Designing an antibody Fv against transcription elongation factor 1 homolog

How does an antibody grip a surface that is partly oily and partly polar? The target is transcription elongation factor 1 homolog from Basidiomycota, and the site combines loops rich in cysteine and histidine, a short strand and one face of a helix. Its hydrophobic side chains lie beside polar groups that need new hydrogen-bond partners if a binder displaces their water.

Target sequence: MGKRKKSTRTPGAGRKKMPPLDTVFTCLFCHHERAVSCKIDDKARIGYLSCKICGQNFSADTDTLSQPIDVYSQWIDACEDVADNY

Starting Fv: VH: QVQLQQSGPRLVRPSQTLSLTCAISGDSVRARYVYWSWIRQSPSRGLEWLGRTTLFPFLQNDYAVSVKSRITVNPDTSRNQFTLQLNSVTPEDTALYYCARMNVIKDDDDPGSFHYWGQGTLVTVSS VL: QSALTQPASVSGSPGQSITISCTGTSSDIGEFDLVNWYQQHPDKAPKVLLYEVSKRASGVSSRFSGSKSGNTASLTISGLQAEDQADYHCSSLSDDEPTVFGGGTKLTVL

Here is the predicted structure of the unmutated complex.
Amino acid sequence: MGKRKKSTRTPGAGRKKMPPLDTVFTCLFCHHERAVSCKIDDKARIGYLSCKICGQNFSADTDTLSQPIDVYSQWIDACEDVADNY
Amino acid sequence: QVQLQQSGPRLVRPSQTLSLTCAISGDSVRARYVYWSWIRQSPSRGLEWLGRTTLFPFLQNDYAVSVKSRITVNPDTSRNQFTLQLNSVTPEDTALYYCARMNVIKDDDDPGSFHYWGQGTLVTVSS
Amino acid sequence: QSALTQPASVSGSPGQSITISCTGTSSDIGEFDLVNWYQQHPDKAPKVLLYEVSKRASGVSSRFSGSKSGNTASLTISGLQAEDQADYHCSSLSDDEPTVFGGGTKLTVL
């Protein structure tokens, strides 16, 4: 097996072989890297976003397939949608 | 060029509501990536941030802990302005009140600062 | 603690350099480079001098410079001139509020 090996293996996480998804992102408002946190409350089916630097908040409904990056994408879409109507 | 023009009463009695208006020209109160803010100044406390509003992407208001129970900041898109209401005032609310614009994206030279200020309104709270 | 600490007053003679400090916590100042400095002449609104610790606003003289070490930011004014006599305010974010100000510093030019 030829083999340069990409560092895709994670000890203990390998059962599903899924790479981790980002939960922290660049803020659209203040442009600071790793300032926006996204999380999903699975029971409530609500995603939450907040910026620790400028304080922007957002929430949106999620489904069972949603991931933190999807909440971030919903926020981007909301900002673009408002800009298009303005 | 953005200009902020303040209006409102100079004298307010204790227990009443202080109401100020900041009219915006050269920009929209719905401007993307902008916070519209109220800041006051007194000899004893210096500059004191009170609160802010933004309409982008949705209405979001933030208020200083010290006044959170008494303050409301409202945008008014039809008049292109925003207002301050501070309930149940006491003589400690006597101050010079400013409105100010903070952009958080580079449509000005100094993002994250208060670049545009109103002219100031000295409000005295006394019987 | 969200208030930023500045000296109440400083003074200097024309041509000298002076430094005004602004001290907070690691969450106010140390962790992020978000300190702004404002100049305020009597009966005027504040005017931004520096943003993001050391960046000068457009049209601001290079005699104004800024720095940060640990939890203390500094504004330095070199080549003092009579027109520099004013109040100076720092600001940053805090854990509780998006903006907090220092108490202000009165600069007297002798």

All structures and binding outcomes here come from a computer model, and none has been measured in an experiment. Binder residues are marked HC for the heavy chain or LC for the light chain, numbered sequentially along each chain rather than by an antibody scheme. Each mutant is made from, and compared with, the template, meaning the best design so far.

1. HC Arg30, in CDR-H1, rests against target Tyr86. Would alanine in place of Arg30 help or hurt the interaction? Neither, really: predicted binding is about the same, and the starting design remains the template. Alanine only grazes Tyr86, which suggests that the long arginine side chain adds little there.

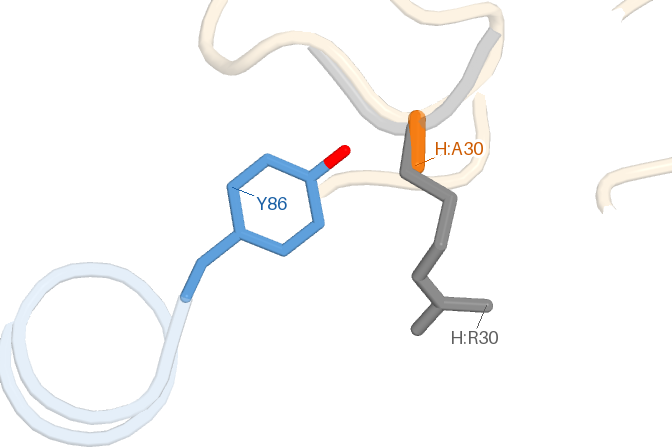
Alanine (orange) in place of HC Arg30 (gray) with target Tyr86 (blue), the old binder laid onto the new pose. Dashes in these pictures mark polar contacts in a single prediction; the text goes by what most predictions agree on, which may be fewer bonds.

2. HC Arg32 lies against target Ala83, while HC Arg52, in CDR-H2, hydrogen-bonds to the backbone of target Cys54. Can you say whether lysine in place of Arg32, together with tyrosine in place of Arg52, hurts or helps? The pair hurts predicted binding badly and is dropped. The mutant cannot be placed reliably on the target, so its contacts are unknown. Losing the backbone bond is a plausible cause, but the two edits cannot be separated here.

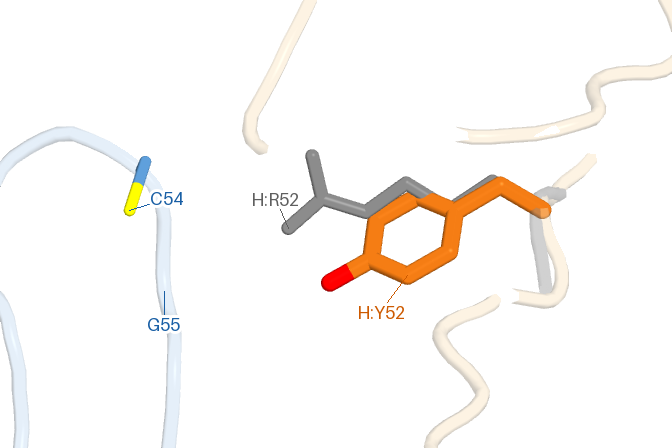
Tyrosine in place of HC Arg52 with target Cys54 and Gly55, the mutant laid onto the template's pose.

3. HC Tyr33 sits against target Leu28 and Phe29. Does phenylalanine in place of Tyr33 undermine what the template does well? No, it keeps pace in the prediction, and the template stays. The ring still meets Phe29, though no longer Leu28. Elsewhere, contacts with target Gln56 and Asn57 appear, while a bond to target Tyr86 and packing against target His31 disappear. The hydroxyl seems dispensable when the ring remains.

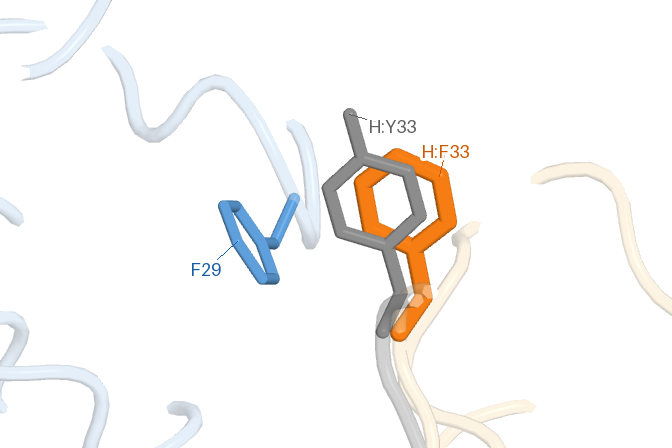
Phenylalanine in place of HC Tyr33 with target Phe29, the old binder laid onto the new pose.

4. HC Tyr35 hydrogen-bonds to Gln56 on the target's strand. Does leucine in place of Tyr35 bring about stronger binding than the template's? No, predicted binding weakens, and the edit is discarded. No dependable bound arrangement emerges. Leucine has neither the reach nor the hydroxyl of tyrosine, so it probably leaves the glutamine without a partner.

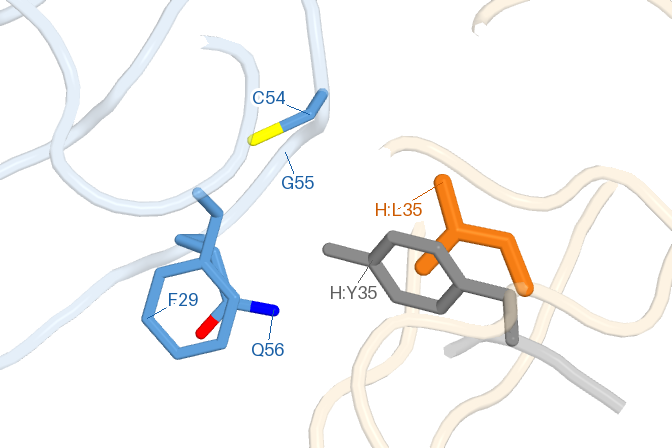
Leucine in place of HC Tyr35, with target Phe29, Cys54, Gly55 and Gln56.

5. HC Arg52 donates a hydrogen bond to the backbone of target Cys54. Would isoleucine in place of Arg52 help or hurt? It hurts predicted binding severely, and the template stands. The modelled complex is too uncertain to show contacts, but a short hydrocarbon side chain cannot supply that bond. This single edit suggests that losing the arginine could also account for mutant 2.

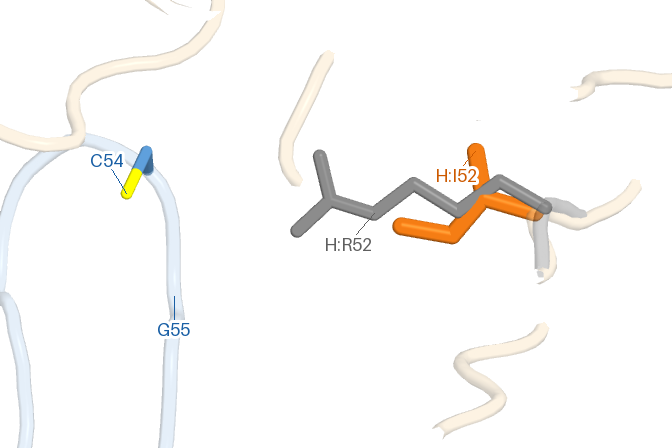
Isoleucine in place of HC Arg52 with target Cys54 and Gly55, the mutant laid onto the template's pose.

6. LC Leu93, in CDR-L3, just brushes target Lys52 and Ile53. Can you say whether aspartate in place of Leu93 hurts or helps? It is predicted to hurt greatly and is not kept. One might expect a salt bridge to the lysine, yet the mutant finds no convincing position on the target. The leucine's faint contacts hardly explain this. Perhaps a charge is costly to bury beside Ile53, or disturbs the binder's own loops.

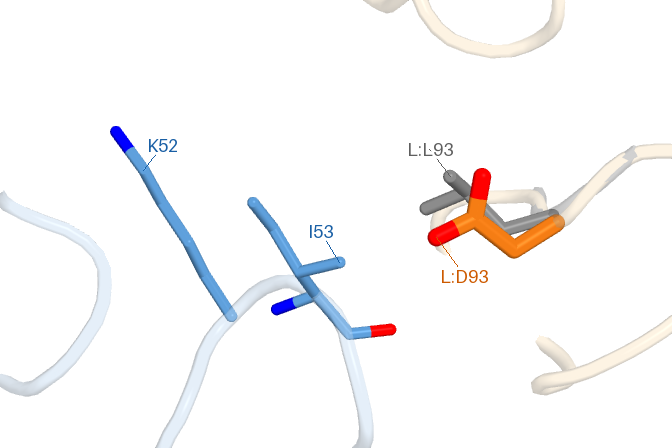
Aspartate in place of LC Leu93 with target Lys52 and Ile53, the mutant laid onto the template's pose.

7. LC Glu31, in CDR-L1, makes glancing contact with target Lys52. Does isoleucine in place of Glu31 undermine the template? No, it keeps pace in computed binding, without displacing the template. Isoleucine has no lasting contact with the target, and some HC contacts with target Tyr86 and His31 lapse. The opposite charges of glutamate and lysine apparently contribute little at this edge.

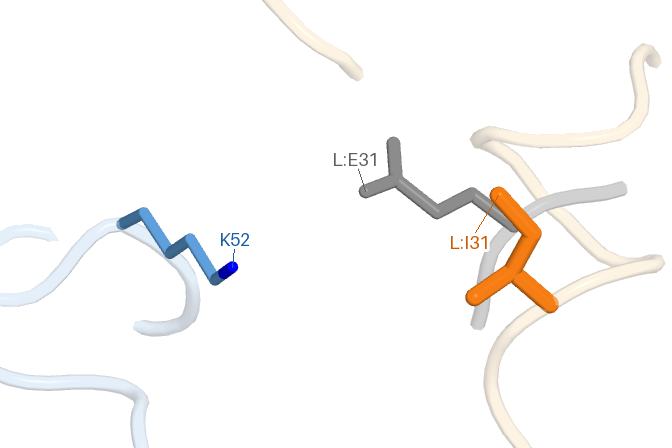
Isoleucine in place of LC Glu31, with target Lys52.

8. HC Arg32 meets Ala83 on the target's helix. Does methionine in place of Arg32 bring about stronger binding? Yes, much stronger binding is predicted, and this mutant becomes the template. Methionine lies against both Ala83 and target Tyr86. That tyrosine gains packing from HC Phe56 and a bond to the HC Arg30 backbone, giving up its bond to HC Ser28 and its packing with Arg30. HC Tyr35 also gains a bond to the backbone of target Gln56. A flexible, uncharged chain probably suits a methyl group and an aromatic ring better than arginine does.

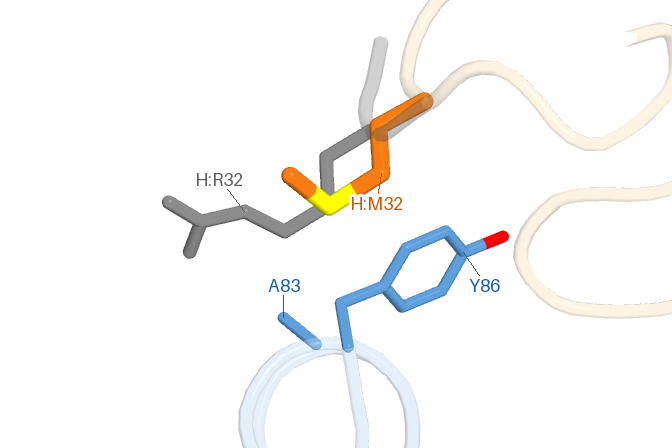
Methionine in place of HC Arg32, with target Ala83 and Tyr86.

9. HC Tyr35 now rests on target Cys54 and hydrogen-bonds to its backbone, as well as to the backbone and side chain of target Gln56. HC Thr54 scarcely reaches Gln56. Would aspartate in place of Tyr35, with serine in place of Thr54, help or hurt? They hurt predicted binding, and neither is kept. Aspartate has no persistent target contact, serine remains marginal, and HC Val104 loses its hold on target Phe29 and Cys54. The missing tyrosine is the likelier cause, in keeping with mutant 4, though serine may contribute.

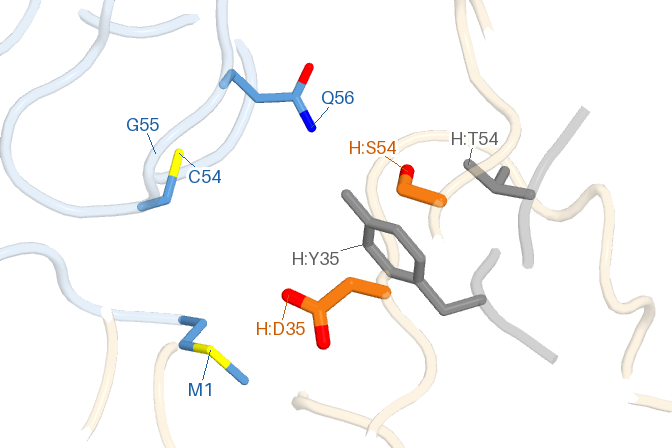
Aspartate in place of HC Tyr35 and serine in place of HC Thr54, with target Met1, Cys54, Gly55 and Gln56.

10. LC Phe32 covers target Lys52 and Ile53, while HC Tyr35 holds target Cys54 and Gln56. Can you say whether valine in place of HC Tyr35, with serine in place of LC Phe32, hurts or helps? The pair hurts badly in the model, so the template is unchanged. Neither small side chain stays in touch with the target. New contacts from other HC residues to target Cys30 and Ile53 apparently cannot make up for removing two aromatic rings, although each edit's share is unknown.

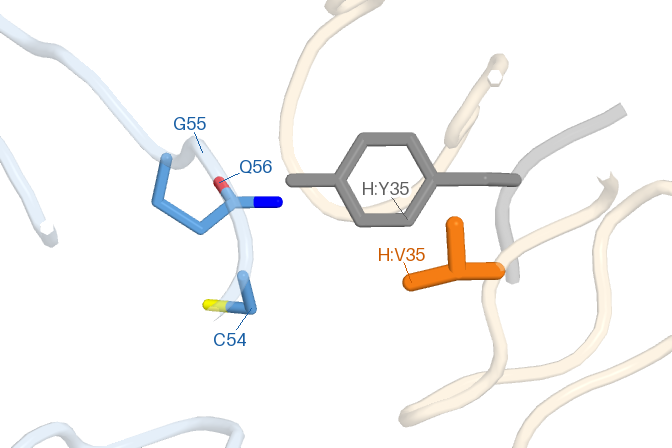
Valine in place of HC Tyr35, with target Cys54, Gly55 and Gln56.

11. HC Thr54 only skims target Gln56, and HC Val104, in CDR-H3, touches target Phe29 and Cys54. Does asparagine in place of Thr54, with methionine in place of Val104, undermine what the template does well? No, it builds on it: predicted binding improves, and both edits join the template. Asparagine hydrogen-bonds to Gln56 and meets Phe29. Methionine lies against Phe29 and target Cys30, and its backbone bonds to target His31. HC Tyr35 gains contact with Phe29 but loses its bond to the Gln56 backbone, and HC Phe56 leaves Phe29. Longer side chains plausibly fit better around that ring, but neither edit can take the credit alone.

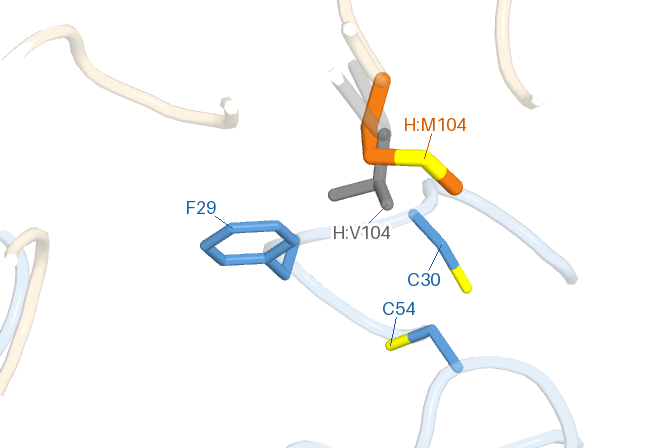
Methionine in place of HC Val104, with target Phe29, Cys30 and Cys54.

12. HC Met32 spans target Ala83 and Tyr86, whereas LC Ala57 has no regular target contact. Does isoleucine in place of Met32, with proline in place of Ala57, bring about stronger binding? No, modelled binding weakens sharply, and both edits are dropped. Isoleucine keeps Tyr86 but loses Ala83, and proline stays out of the interface. A shorter, branched side chain may span this patch poorly, though proline could also strain the LC backbone.

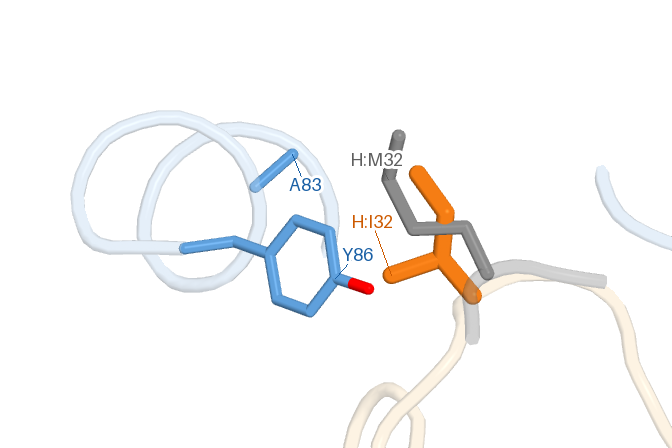
Isoleucine in place of HC Met32, with target Ala83 and Tyr86.

13. HC Met104 contacts target Phe29 and Cys30 and bonds through its backbone to target His31, against which HC Lys106 rests. Would valine in place of Met104, with arginine in place of Lys106, help or hurt? They are predicted to hurt, and the template holds. Both new side chains keep the same packing partners, but the bond to His31 is gone, and HC Tyr35 and HC Asn54 leave Phe29. Methionine may help seat the loop, although the arginine's effect is not isolated.

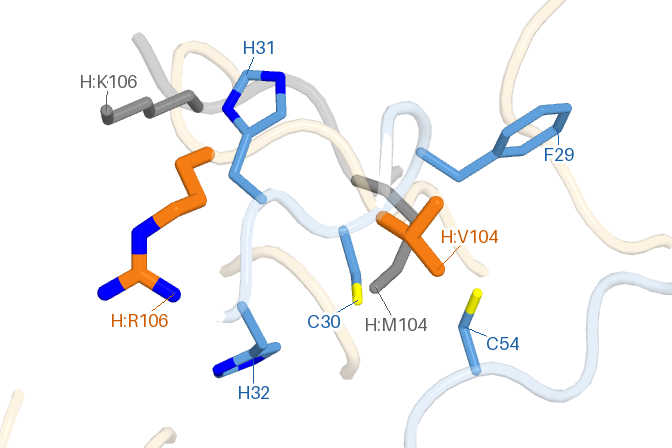
Valine in place of HC Met104 and arginine in place of HC Lys106, with target Phe29, Cys30, His31, His32 and Cys54.

14. HC Pro111, in CDR-H3, makes no sustained contact with the target. Can you say whether aspartate in place of Pro111 hurts or helps? It hurts predicted binding greatly and is discarded. Aspartate finds no steady partner either, but the binder shifts on the target. HC Met104 loses its bond to target His31, and HC Tyr35 and HC Asn54 part from target Phe29. Proline restricts backbone motion, so it may hold the loop in a shape that supports these contacts.

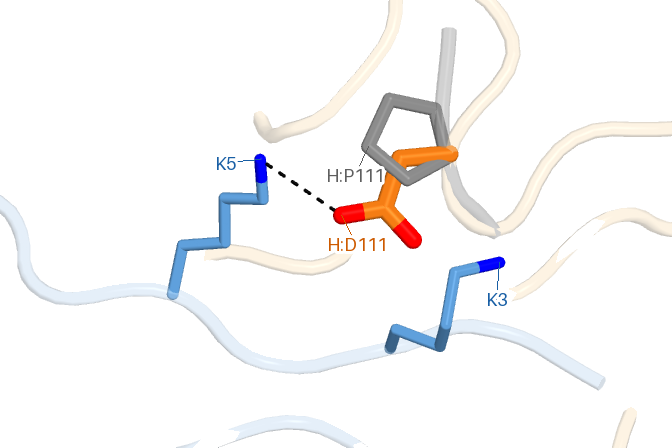
Aspartate in place of HC Pro111 with target Lys3 and Lys5, the old binder laid onto the new pose.

15. LC Leu34 nestles against target His32 and Ile53. Does alanine in place of Leu34 undermine the template? Yes, predicted binding falls steeply, so leucine stays. Alanine hardly reaches Ile53, and again HC Tyr35 and HC Asn54 lose target Phe29. The leucine's bulk probably fills space between two target loops and helps steady the neighbouring HC contacts.

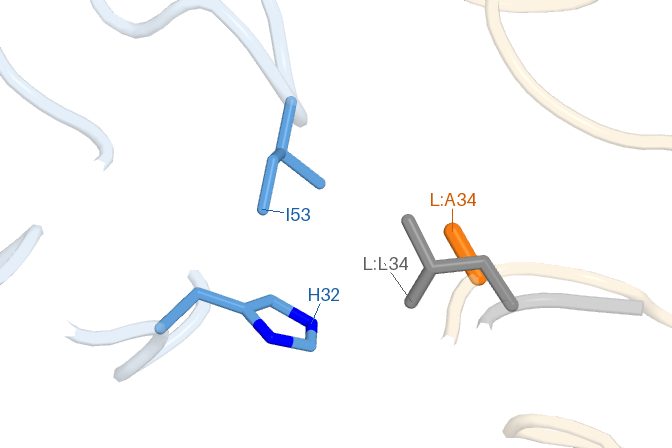
Alanine in place of LC Leu34, with target His32 and Ile53.

16. HC Tyr33 covers target Leu28 and Phe29, and HC Phe58 presses against target Phe58, Ala78 and Val82. Does leucine in place of both HC Tyr33 and HC Phe58 bring about stronger binding? No, predicted binding is far weaker, and the mutant is set aside. There is no trustworthy complex to inspect. Leucine is hydrophobic but may lack the broad face needed at one or both positions.

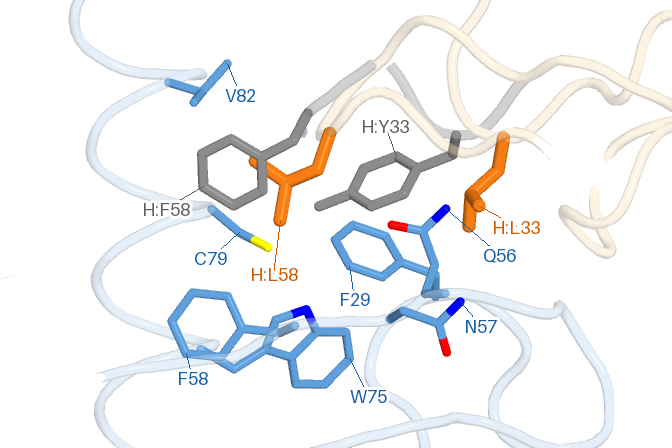
Leucine in place of HC Tyr33 and HC Phe58, with target Phe29, Gln56, Asn57, Phe58, Trp75, Cys79 and Val82.

The best design overall is mutant 11, which carries methionine in place of HC Arg32, asparagine in place of HC Thr54 and methionine in place of HC Val104. It is predicted to bind far better than the starting Fv, and its interface is modelled with confidence.

Final Fv: VH: QVQLQQSGPRLVRPSQTLSLTCAISGDSVRAMYVYWSWIRQSPSRGLEWLGRTNLFPFLQNDYAVSVKSRITVNPDTSRNQFTLQLNSVTPEDTALYYCARMNMIKDDDDPGSFHYWGQGTLVTVSS VL: QSALTQPASVSGSPGQSITISCTGTSSDIGEFDLVNWYQQHPDKAPKVLLYEVSKRASGVSSRFSGSKSGNTASLTISGLQAEDQADYHCSSLSDDEPTVFGGGTKLTVL

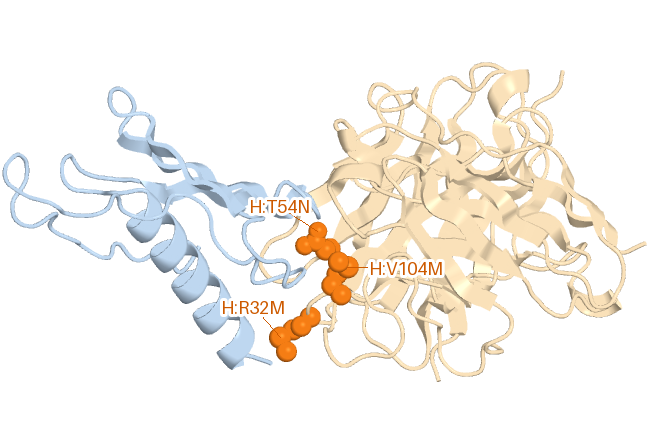
The whole final complex, with the target pale blue, the binder pale orange and the side chains that differ from the start as orange spheres.

What, then, does this target want from a binder? At target Ala83 and Tyr86, the predictions favor a flexible hydrophobic side chain, HC Met32, the one gain traced to a single edit. Along target Cys54 to Asn57, they favor hydrogen-bonding side chains with reach, especially HC Tyr35 and HC Arg52. HC Gln60 also bonds there, but is untested.

Around target Phe29, the predictions favor HC Asn54 and HC Met104 as a pair, and accept tyrosine or phenylalanine at HC position 33. HC Phe56, Pro57 and Phe58 cover the target's helix, though their individual worth is unknown. At target Ile53, bulky nonpolar residues are favored: LC Leu34, LC Leu93 and, less certainly, LC Phe32.

HC Arg30 and LC Glu31 each tolerate the replacement tried. The predictions argue against swapping HC Tyr35 or HC Arg52 for shorter side chains, shrinking LC Leu34, or putting aspartate in place of LC Leu93 or HC Pro111. Those last two make little or no target contact when edited, so a sparse set of contacts is no assurance that a position is free to change.